# Mutating an antibody Fv against a bacterial YdhG-like protein

The target, a bacterial YdhG-like domain-containing protein: MSTASPTIDEYLAKLPDASRMALRELLETIRATVPGMEERASRGVPFFRYRNRRVVGFGATARHLSFYIMEGEVLRTHAAELHGLDVSSTVIRFSSAKPLSRRLIRTLVLARIAEIDRALERSTSRSMSEKR

The starting Fv: VH: EVQLQQSGAELVKPGASVKLSCTASGFTITSNDVHWVKQRPEQGLEWIGRINPNLGLKKYDPKFQGKATITADTSSNAAYLQLSSLTSEDTAVYFCARAGDGPFYWGQGTLVTVSS VL: DIVLTQSPASLAVSLGQRATISCRASESVFEAFQDKLHWYQQKPGQPPKLLIYRADNLESGIPTRFSGSGSRTDFTLTINPVEADDVATYYCQQGGFSPSAFGGGTKLEIK

In silico complex, binder last:
Amino acid sequence: MSTASPTIDEYLAKLPDASRMALRELLETIRATVPGMEERASRGVPFFRYRNRRVVGFGATARHLSFYIMEGEVLRTHAAELHGLDVSSTVIRFSSAKPLSRRLIRTLVLARIAEIDRALERSTSRSMSEKR
Amino acid sequence: EVQLQQSGAELVKPGASVKLSCTASGFTITSNDVHWVKQRPEQGLEWIGRINPNLGLKKYDPKFQGKATITADTSSNAAYLQLSSLTSEDTAVYFCARAGDGPFYWGQGTLVTVSS
Amino acid sequence: DIVLTQSPASLAVSLGQRATISCRASESVFEAFQDKLHWYQQKPGQPPKLLIYRADNLESGIPTRFSGSGSRTDFTLTINPVEADDVATYYCQQGGFSPSAFGGGTKLEIK
């Protein structure tokens, strides 16, 4: 099983208790949804990679917790599931008092994985076509 | 380019209400948040609030709670700002702006003058 | 609420020289690999015009003599060289957190 990056553990350790607990639950849900993804941190942002593409990330500010999908169209294509949430084109914002449901997290992570798989399959098909 | 067309200048009496419009062209209003900003004569910019028509989220600065009501009409591709119980302190230019995840792109502004 | 403190409130600069405007945020505006801090120019009777977005990205159509720098809480707008057309008021803005906030503005004049 992929171990958590020391930088993700260090990130969580610096947070207030409520934020740390909420983001640890989010982290565990992501890990359970797609085991073995590469865990990274860059510029203080924890995130996951799958087949060398960014999947999701998360973090805390002084004002809220955040769940990121920085690439792809998942937040747009899943807008119905996001009704009433504080969402930008790349971020879902929430609080430790109102955590995102595990069902929603799983849905969004799997949708992003499917996006990555489709994109890479199109690339492979184009490459094979060009060899002819 | 971004095109937000705002309704024309208003001259209104104290105690009245006014409803300002902000119509989008070149994009669908549901793809962005629409923000409203107040600027009194020779003063700075004050954020009033925003609406996300697609997600049903509205947020206001607390100082405009009860003064301002922001709505949107997706069929006319427009957002609206209603100001109630007008006083001389409401005399200002009111801007709408669109923003996705980034900066504001502004409409031309609507002058509201409250005069007795 | 996040407070943006701009300095100076007014600035007089000779043509051809450098103007530097500071914006300090009471809390970090960094989220999802982006500093949500933007710079606008406003001339009398006009809406604000975007110059720099996300701290250091030059908006299309804006001259390269405008630049931005900084991260998290400390940001700078630089105009070099200053031209006559730059007489305006400049605002920083954080757009990532509600309520959004603007700095108090910096009025640039040619001396």
């Amino acid at each position: 099983m992929s171990t958590a990056s020391p930088t993700i553990d260090e990130y969580l350790a610096k947070l207030p208790d409520a934020s740390r607990m909420a983001l640890r639950e989010l982290l565990e849900t992501i890990r359970a949804t797609v085991p073995g993804m590469e865990e990274r941190a860059s510029r203080g942002v924890p995130f996951f990679r799958y087949r060398n593409r960014r999947v999701v990330g998360f973090g805390a500010t002084a004002r809220h917790l955040s769940f990121y999908i920085m690439e792809g169209e998942v937040l747009r294509t899943h807008a119905a599931e996001l009704h009433g949430l504080d969402v930008s084109s790349t971020v879902i914002r929430f609080s430790s008092a109102k955590p995102l449901s595990r069902r929603l997290i799983r849905t969004l992570v799997l949708a992003r994985i499917a996006e990555i798989d489709r994109a890479l399959e199109r690339s492979t098909s184009r490459s094979m076509s060009e060899k002819r | 380019e971004v095109q937000l067309q705002q309704s024309g200048a208003e001259l209104v009496k104290p105690g009245a209400s006014v409803k300002l419009s902000c119509t989008a062209s070149g994009f669908t209003i549901t793809s962005n948040d629409v923000h409203w900003v107040k600027q009194r004569p020779e003063q700075g910019l004050e954020w009033i609030g925003r609406i996300n028509p697609n997600l049903g989220l509205k947020k206001y600065d607390p100082k405009f709670q009860g003064k301002a009501t922001i709505t949107a009409d997706t069929s006319s591709n427009a957002a609206y700002l209603q100001l109630s119980s007008l006083t001389s302190e409401d005399t200002a230019v009111y801007f709408c702006a669109r923003a996705g995840d980034g900066p504001f792109y502004w409409g031309q502004g609507t002058l509201v003058t409250v005069s007795s | 609420d996040i407070v943006l403190t701009q300095s100076p409130a007014s600035l007089a600069v000779s043509l051809g020289q450098r103007a530097t405007i500071s914006c300090r945020a009471s809390e970090s505006v960094f989220e999802a690999f982006q500093d949500k801090l933007h710079w606008y120019q406003q001339k009398p009777g006009q809406p604000p015009k975007l110059l720099i977005y996300r701290a250091d990205n030059l908006e299309s159509g804006i001259p390269t003599r405008f630049s931005g720098s900084g991260s998290r809480t400390d940001f700078t707008l630089t105009i070099n060289p200053v031209e006559a057309d730059d007489v305006a008021t400049y605002y920083c803005q954080q757009g990532g957190f509600s309520p959004s906030a603007f700095g108090g503005g910096t009025k640039l004049e040619i001396k």

Heavy-chain CDR-H2 lay along target residues L82 to V87, with CDR-H3 beside S88 to T90. The light chain covered the target's R43/V45/F47 patch, its T61 to H64 loop, and strand residues S66, Y68, V91 and R93. Numbering is sequential along each chain.

All structures and binding effects here were computed from models, not measured. Each variant was built on the best design so far, the incumbent, and compared with it.

## 1. Light-chain E27R/G96N/F97P

Light-chain E27 formed a salt bridge with target R63, the G96 backbone hydrogen-bonded to target R93, and F97 rested on target T61 and H64. The variant was predicted to lose a great deal of affinity. It had no reliable pose to inspect. Charge repulsion from target R63 or a proline-distorted CDR-L3 could have contributed, but neither was isolated.

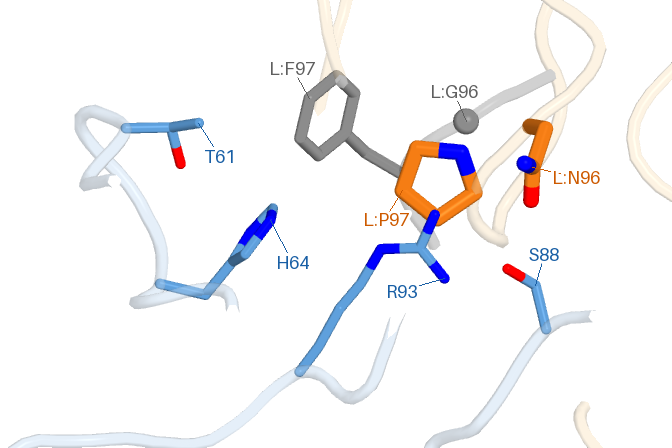
Light-chain F97P and G96N near target T61, H64, S88 and R93, with old side chains gray, new ones orange and target residues blue. Throughout, dashed lines are the polar contacts of just the one model drawn; the text counts only contacts that most of the models share.

## 2. Light-chain E31S

Light-chain E31 hydrogen-bonded to target H64 and S66, lay against Y68 and V91, and paired with R93. There was reason to expect much weaker binding from E31S. The complex could not be modelled with confidence. Serine is short and uncharged, so it probably could not span this polar cluster.

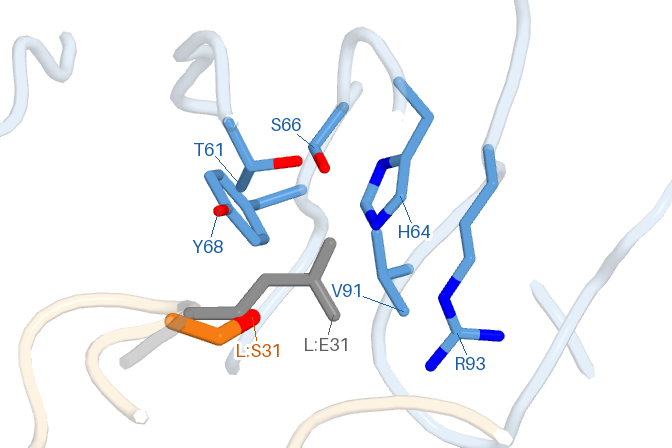
Light-chain E31S with target T61, H64, S66, Y68, V91 and R93.

## 3. Light-chain G96L

Light-chain G96 offered only its backbone hydrogen bond to target R93. With G96L, predicted binding improved, and this became the incumbent. The hydrogen bond disappeared, but leucine settled against target H64, and light-chain E27 gained contact with target A62. Covering the histidine ring with a nonpolar side chain was apparently worth the trade.

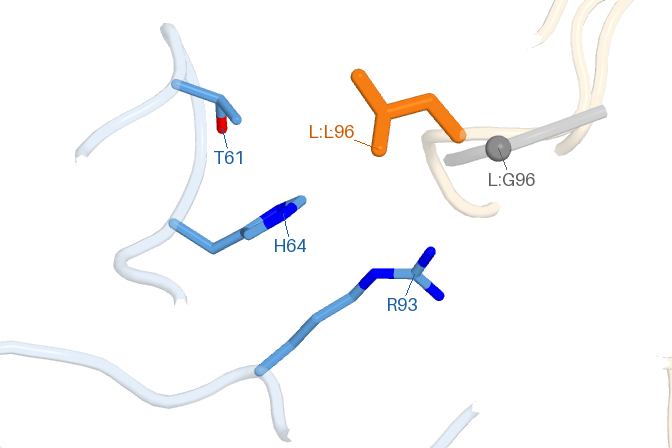
Light-chain G96L with target T61, H64 and R93.

## 4. Light-chain L96T

Light-chain L96 leaned on target H64. L96T left the modelled hold on the target looser. Threonine only grazed target H64 and R93, and several contacts elsewhere faded. A shorter side chain, branched close to the backbone, probably lacked leucine's reach.

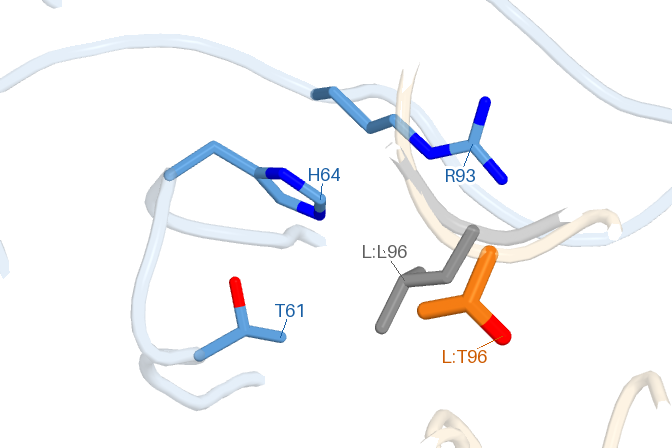
Light-chain L96T with target T61, H64 and R93.

## 5. Light-chain A32Y

Light-chain A32 touched target Y68. Carrying A32Y, the binder was about unchanged in predicted binding, so the incumbent stayed. Tyrosine spread over target Y68, M70, T90 and V91, while light-chain F30 and R72 lost their contacts with target R43. The gains and losses may have cancelled.

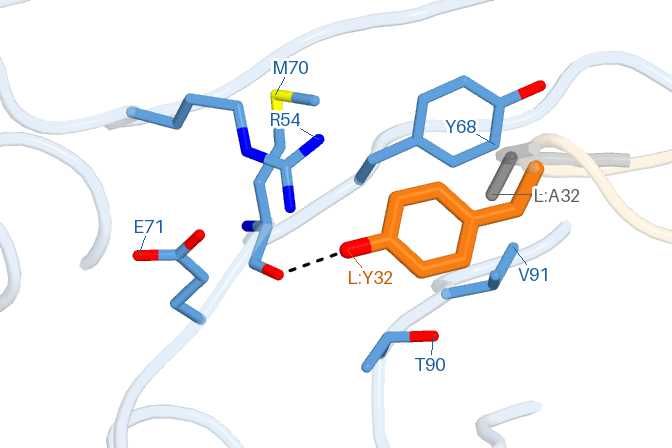
Light-chain A32Y with target R54, Y68, M70, E71, T90 and V91.

## 6. Heavy-chain D101H with light-chain A32F/F97G

Heavy-chain D101 hydrogen-bonded to target S88 and T90. Light-chain A32 touched target Y68, and F97 covered target T61, R63 and H64. The variant was predicted to lose affinity heavily. No dependable pose emerged. Light-chain position 32 had already accepted a ring, so suspicion fell more on the histidine or the loss of light-chain F97.

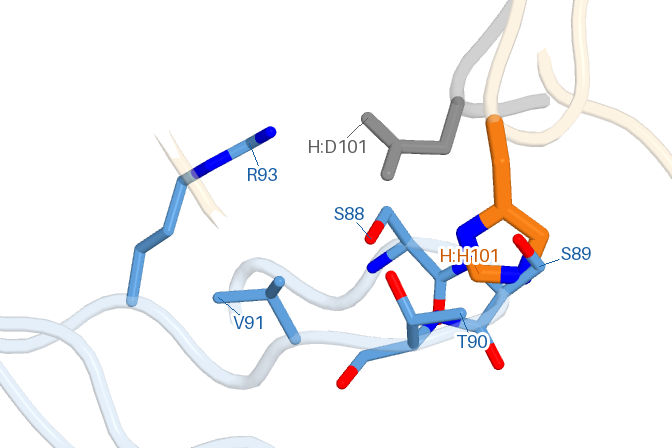
Heavy-chain D101H, laid onto the earlier design's pose, with target S88, S89, T90, V91 and R93.

## 7. Heavy-chain G56H/D101V with light-chain E27I

Heavy-chain G56 brushed target H83, and D101 bonded to target S88 and T90. Light-chain E27 touched target A62 and paired with R63. These mutations were expected to weaken binding. Histidine reached target H83 and isoleucine stayed against A62 and R63, but valine only skimmed S89. Replacing both carboxylates with hydrocarbon removed hydrogen bonds and a salt bridge, plausibly outweighing the added contact.

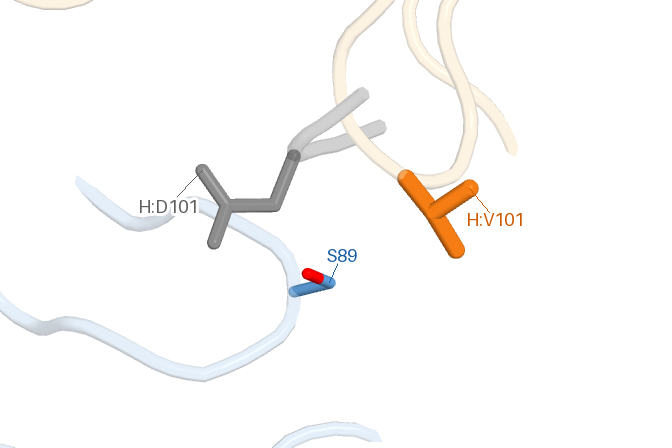
Heavy-chain D101V beside target S89, with the old binder laid onto the new pose.

## 8. Heavy-chain L55P/D101E with light-chain L96I

Heavy-chain L55 nestled against target L82 and V87 and shared a backbone hydrogen bond with G84. Heavy-chain D101 bonded to target S88 and T90, and light-chain L96 met target H64. Predicted binding deteriorated sharply. Glutamate bonded to target S89 instead, while proline and isoleucine made only glancing contact. Proline has no backbone NH and restricts loop shape, which may explain the lost bond to target G84, though any of these mutations could have hurt.

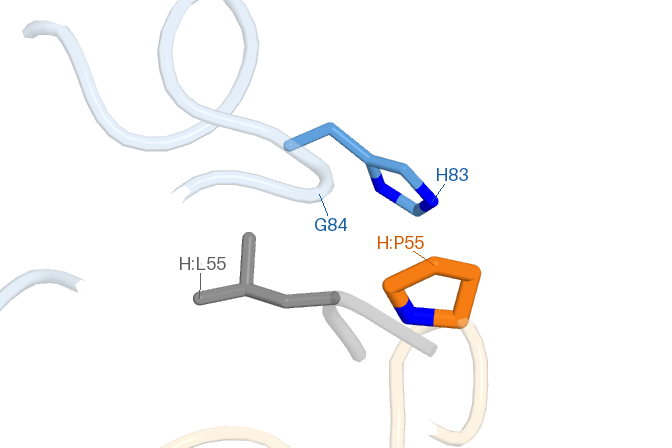
Heavy-chain L55P beside target H83 and G84, with the old binder laid onto the new pose.

## 9. Heavy-chain R50T with light-chain F33L/D35Y

Heavy-chain R50 paired with target D86. Light-chain F33 sat among target S42, R43, V45, F47 and M70, while D35 hardly reached target R43. The mutations left the computed hold far looser. Neither threonine nor tyrosine found a stable partner. Leucine kept target V45 and M70 and bonded to R43 through the backbone, but lost S42 and F47. Giving up a salt bridge and an aromatic contact together was the likely cost.

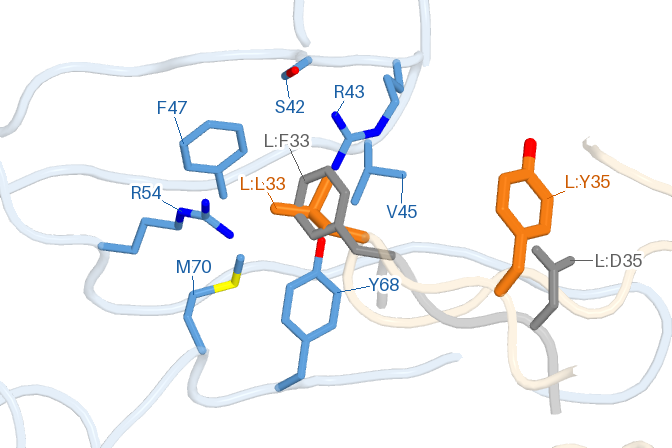
Light-chain F33L and D35Y with target S42, R43, V45, F47, R54, Y68 and M70.

## 10. Heavy-chain L55Y/G56R with light-chain A32Y

Heavy-chain L55 engaged target L82, G84 and V87, and G56 brushed target H83. Light-chain A32 touched target Y68. Carrying these mutations, the binder was improved in predicted binding and became the incumbent.

Heavy-chain Y55 kept leucine's contacts, added target A79 and hydrogen-bonded to the backbone of target L75. Heavy-chain R56 lay against target H83 and bonded to it. Light-chain Y32 covered target Y68, M70 and T90, with hydrogen bonds to Y68 and M70. Since A32Y alone had been neutral, the gain probably came from the heavy-chain pair or from the combination.

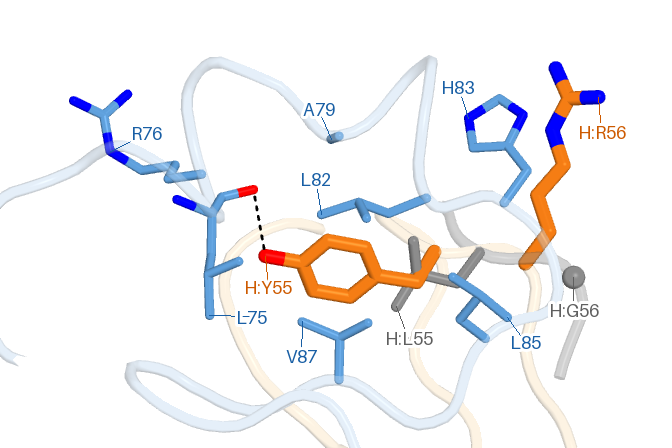
Heavy-chain L55Y and G56R with target L75, R76, A79, L82, H83, L85 and V87.

## 11. Heavy-chain N54L/L57Y/D101G

Heavy-chain N54 skirted target R76, A79 and H83, L57 touched target D86, and D101 bonded to target S88, S89 and T90. The variant was predicted to gain affinity and took over as incumbent.

Leucine met target A79, tyrosine covered L85 and D86, and heavy-chain Y55 drew against target L75. Glycine gave up the aspartate's hydrogen bonds, and heavy-chain K59 lost its salt bridge to target D86. Broader CDR-H2 packing may have paid for those losses, or glycine may have eased the fit of CDR-H3.

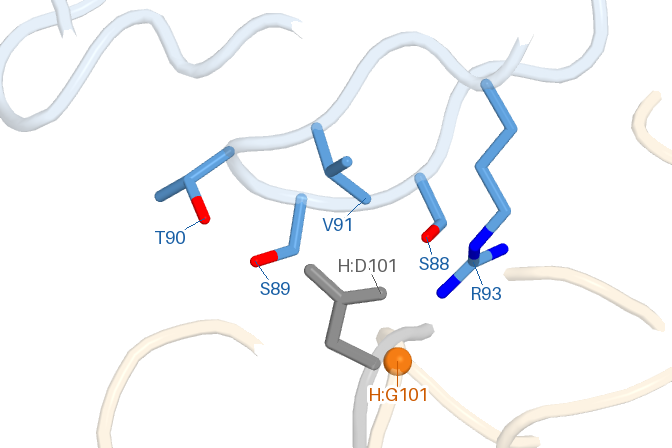
Heavy-chain D101G with target S88, S89, T90, V91 and R93.

## 12. Heavy-chain D33S with light-chain F30L/Y32M

Heavy-chain D33 was marginally in contact with target S88, as was light-chain F30 with target R43 and T61. Light-chain Y32 covered target Y68, M70 and T90. Binding was expected to be neither stronger nor weaker, and the incumbent stayed. Serine and leucine made no lasting contacts, while methionine lay across target V45, Y68 and M70. It seemed an adequate substitute for the ring, even though light-chain F33 slipped off target F47 and M70.

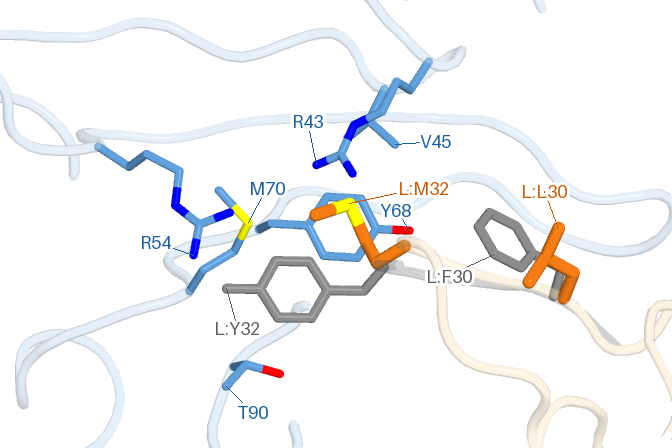
Light-chain Y32M and F30L with target R43, V45, R54, Y68, M70 and T90.

## 13. Heavy-chain Y57F/G100D with light-chain F97G

Heavy-chain Y57 covered target L85 and D86, and G100 grazed target S89. Light-chain F97 rested on target T61, R63 and H64. Predicted binding held about level, so nothing was carried forward. Phenylalanine kept tyrosine's contacts, and aspartate stayed peripheral. Glycine abandoned the target loop, but light-chain L96 picked up target T61, perhaps compensating.

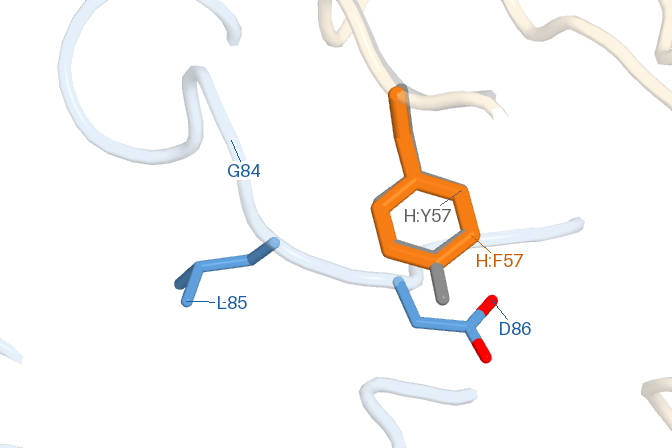
Heavy-chain Y57F with target G84, L85 and D86.

## 14. Heavy-chain Y55H

Heavy-chain Y55 lay against target L75, A79, L82 and V87, with hydrogen bonds to the backbones of L75 and G84. Y55H left the modelled hold looser. Histidine kept both bonds but no longer packed against target L75. The smaller, more polar ring probably suited this hydrophobic patch less well.

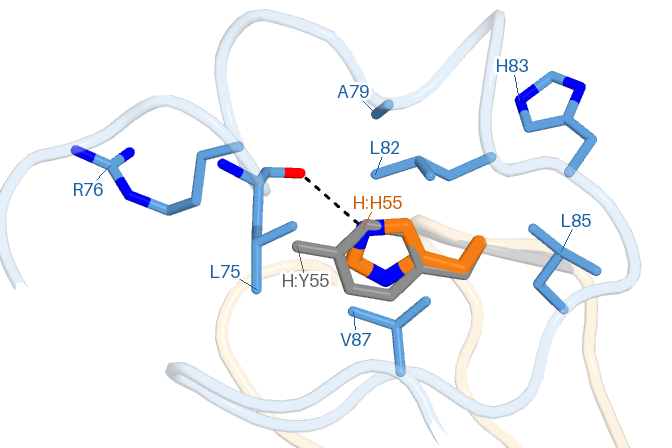
Heavy-chain Y55H with target L75, R76, A79, L82, H83, L85 and V87.

## 15. Light-chain E31W/Y32F/F33Y

Light-chain E31 tied together target H64, S66 and R93, Y32 bonded to the backbone of target M70, and F33 filled the patch around target V45 and F47. Carrying these mutations, the binder was badly impaired in predicted binding.

Tryptophan lay along target G59 to T61, S66 and Y68 without the polar bonds. Phenylalanine lost the bond to target M70, and tyrosine retained only R43. Light-chain L96 and F97 also left target H64, suggesting that a rearranged CDR-L1 disturbed its neighbours.

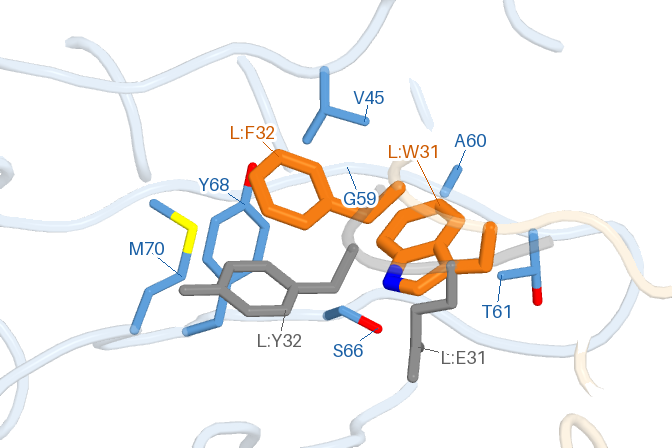
Light-chain E31W and Y32F with target V45, G59, A60, T61, S66, Y68 and M70.

## 16. Heavy-chain Y57F with light-chain E31L/L96I

Heavy-chain Y57 covered target L85 and D86. Light-chain E31 bonded to target H64, S66 and R93, and L96 leaned on target H64. The variant was predicted to lose affinity. Phenylalanine preserved its contacts, but leucine kept only target Y68, and isoleucine scarcely reached H64. The light-chain pair was the likelier cause, since leucine cannot replace glutamate's bonds and isoleucine branches early, like threonine.

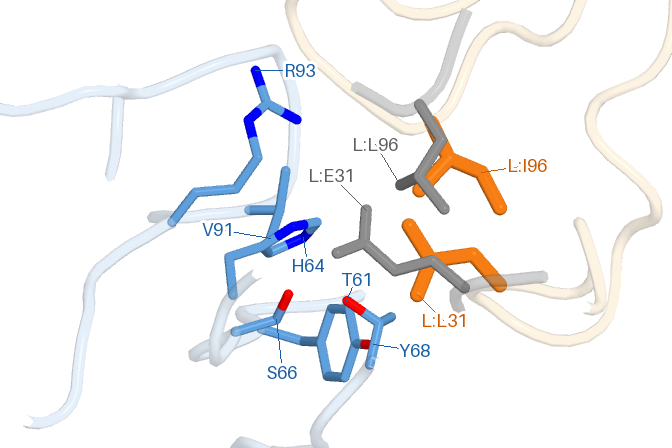
Light-chain E31L and L96I with target T61, H64, S66, Y68, V91 and R93.

## 17. Heavy-chain N32Y/Y57F/G100D

Heavy-chain N32 had no consistent partner, Y57 covered target L85 and D86, and G100 grazed target S89. There was reason to expect about the same binding, and the incumbent stayed. The new tyrosine found no partner either, phenylalanine held its place, and aspartate rested on target S89. Light-chain E31 lost its salt bridge to target R93, perhaps offset by light-chain K36 no longer sitting near that like charge.

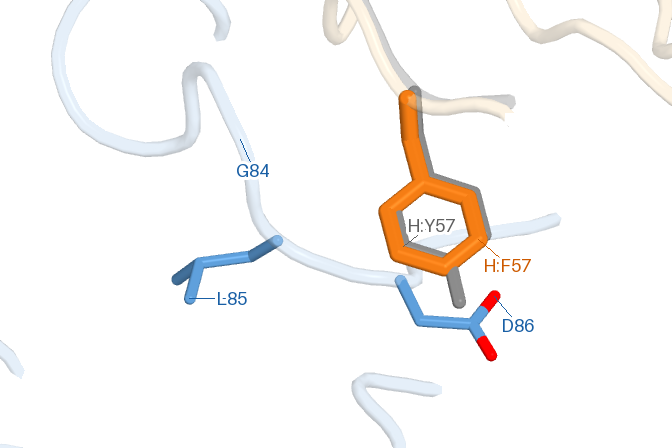
Heavy-chain Y57F with target G84, L85 and D86.

## The final design and what this target wants

Variant 11 was the best overall and was predicted to bind far better than the start. It carried heavy-chain N54L/L55Y/G56R/L57Y/D101G and light-chain A32Y/G96L.

Final sequence: VH: EVQLQQSGAELVKPGASVKLSCTASGFTITSNDVHWVKQRPEQGLEWIGRINPLYRYKKYDPKFQGKATITADTSSNAAYLQLSSLTSEDTAVYFCARAGGGPFYWGQGTLVTVSS VL: DIVLTQSPASLAVSLGQRATISCRASESVFEYFQDKLHWYQQKPGQPPKLLIYRADNLESGIPTRFSGSGSRTDFTLTINPVEADDVATYYCQQGLFSPSAFGGGTKLEIK

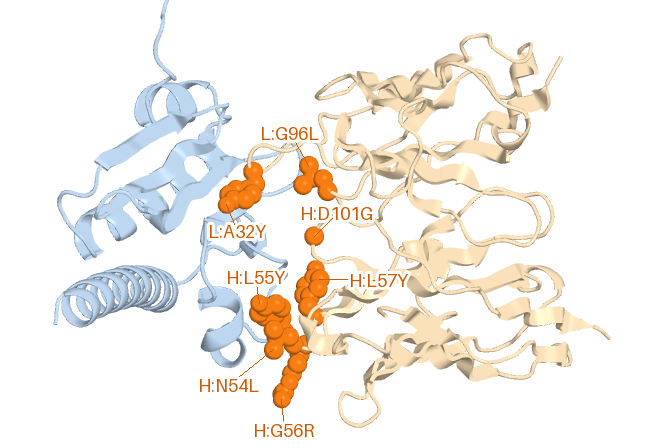
The final complex, with the target pale blue, the binder pale orange and side chains that differ from the start as orange spheres.

On the light chain, the predictions favored glutamate at 31, facing target H64, S66 and R93, and leucine at 96, against target H64. Both were supported by single mutations. Light-chain F33, on the target's V45/F47 patch, and the salt bridges from light-chain E27 to target R63 and heavy-chain R50 to target D86 also looked worth keeping, although they were only changed in groups. Light-chain position 32 accepted alanine, tyrosine or methionine, and F97 appeared dispensable in one combination.

On the heavy chain, the predictions favored a large CDR-H2 surface. Tyrosine at 55 suited target L75, A79, L82 and V87 while keeping the backbone bond to G84. It was flanked by leucine at 54, arginine at 56 and either tyrosine or phenylalanine at 57, whose separate contributions were not resolved. Heavy-chain position 101 could do without its hydrogen bonds when it was glycine.

The predictions argued against shortening light-chain E31 or making it hydrophobic, against threonine or isoleucine at light-chain 96, and against histidine or proline at heavy-chain 55. Histidine, valine and glutamate at heavy-chain 101 also appeared only in variants predicted to bind worse, always alongside other mutations.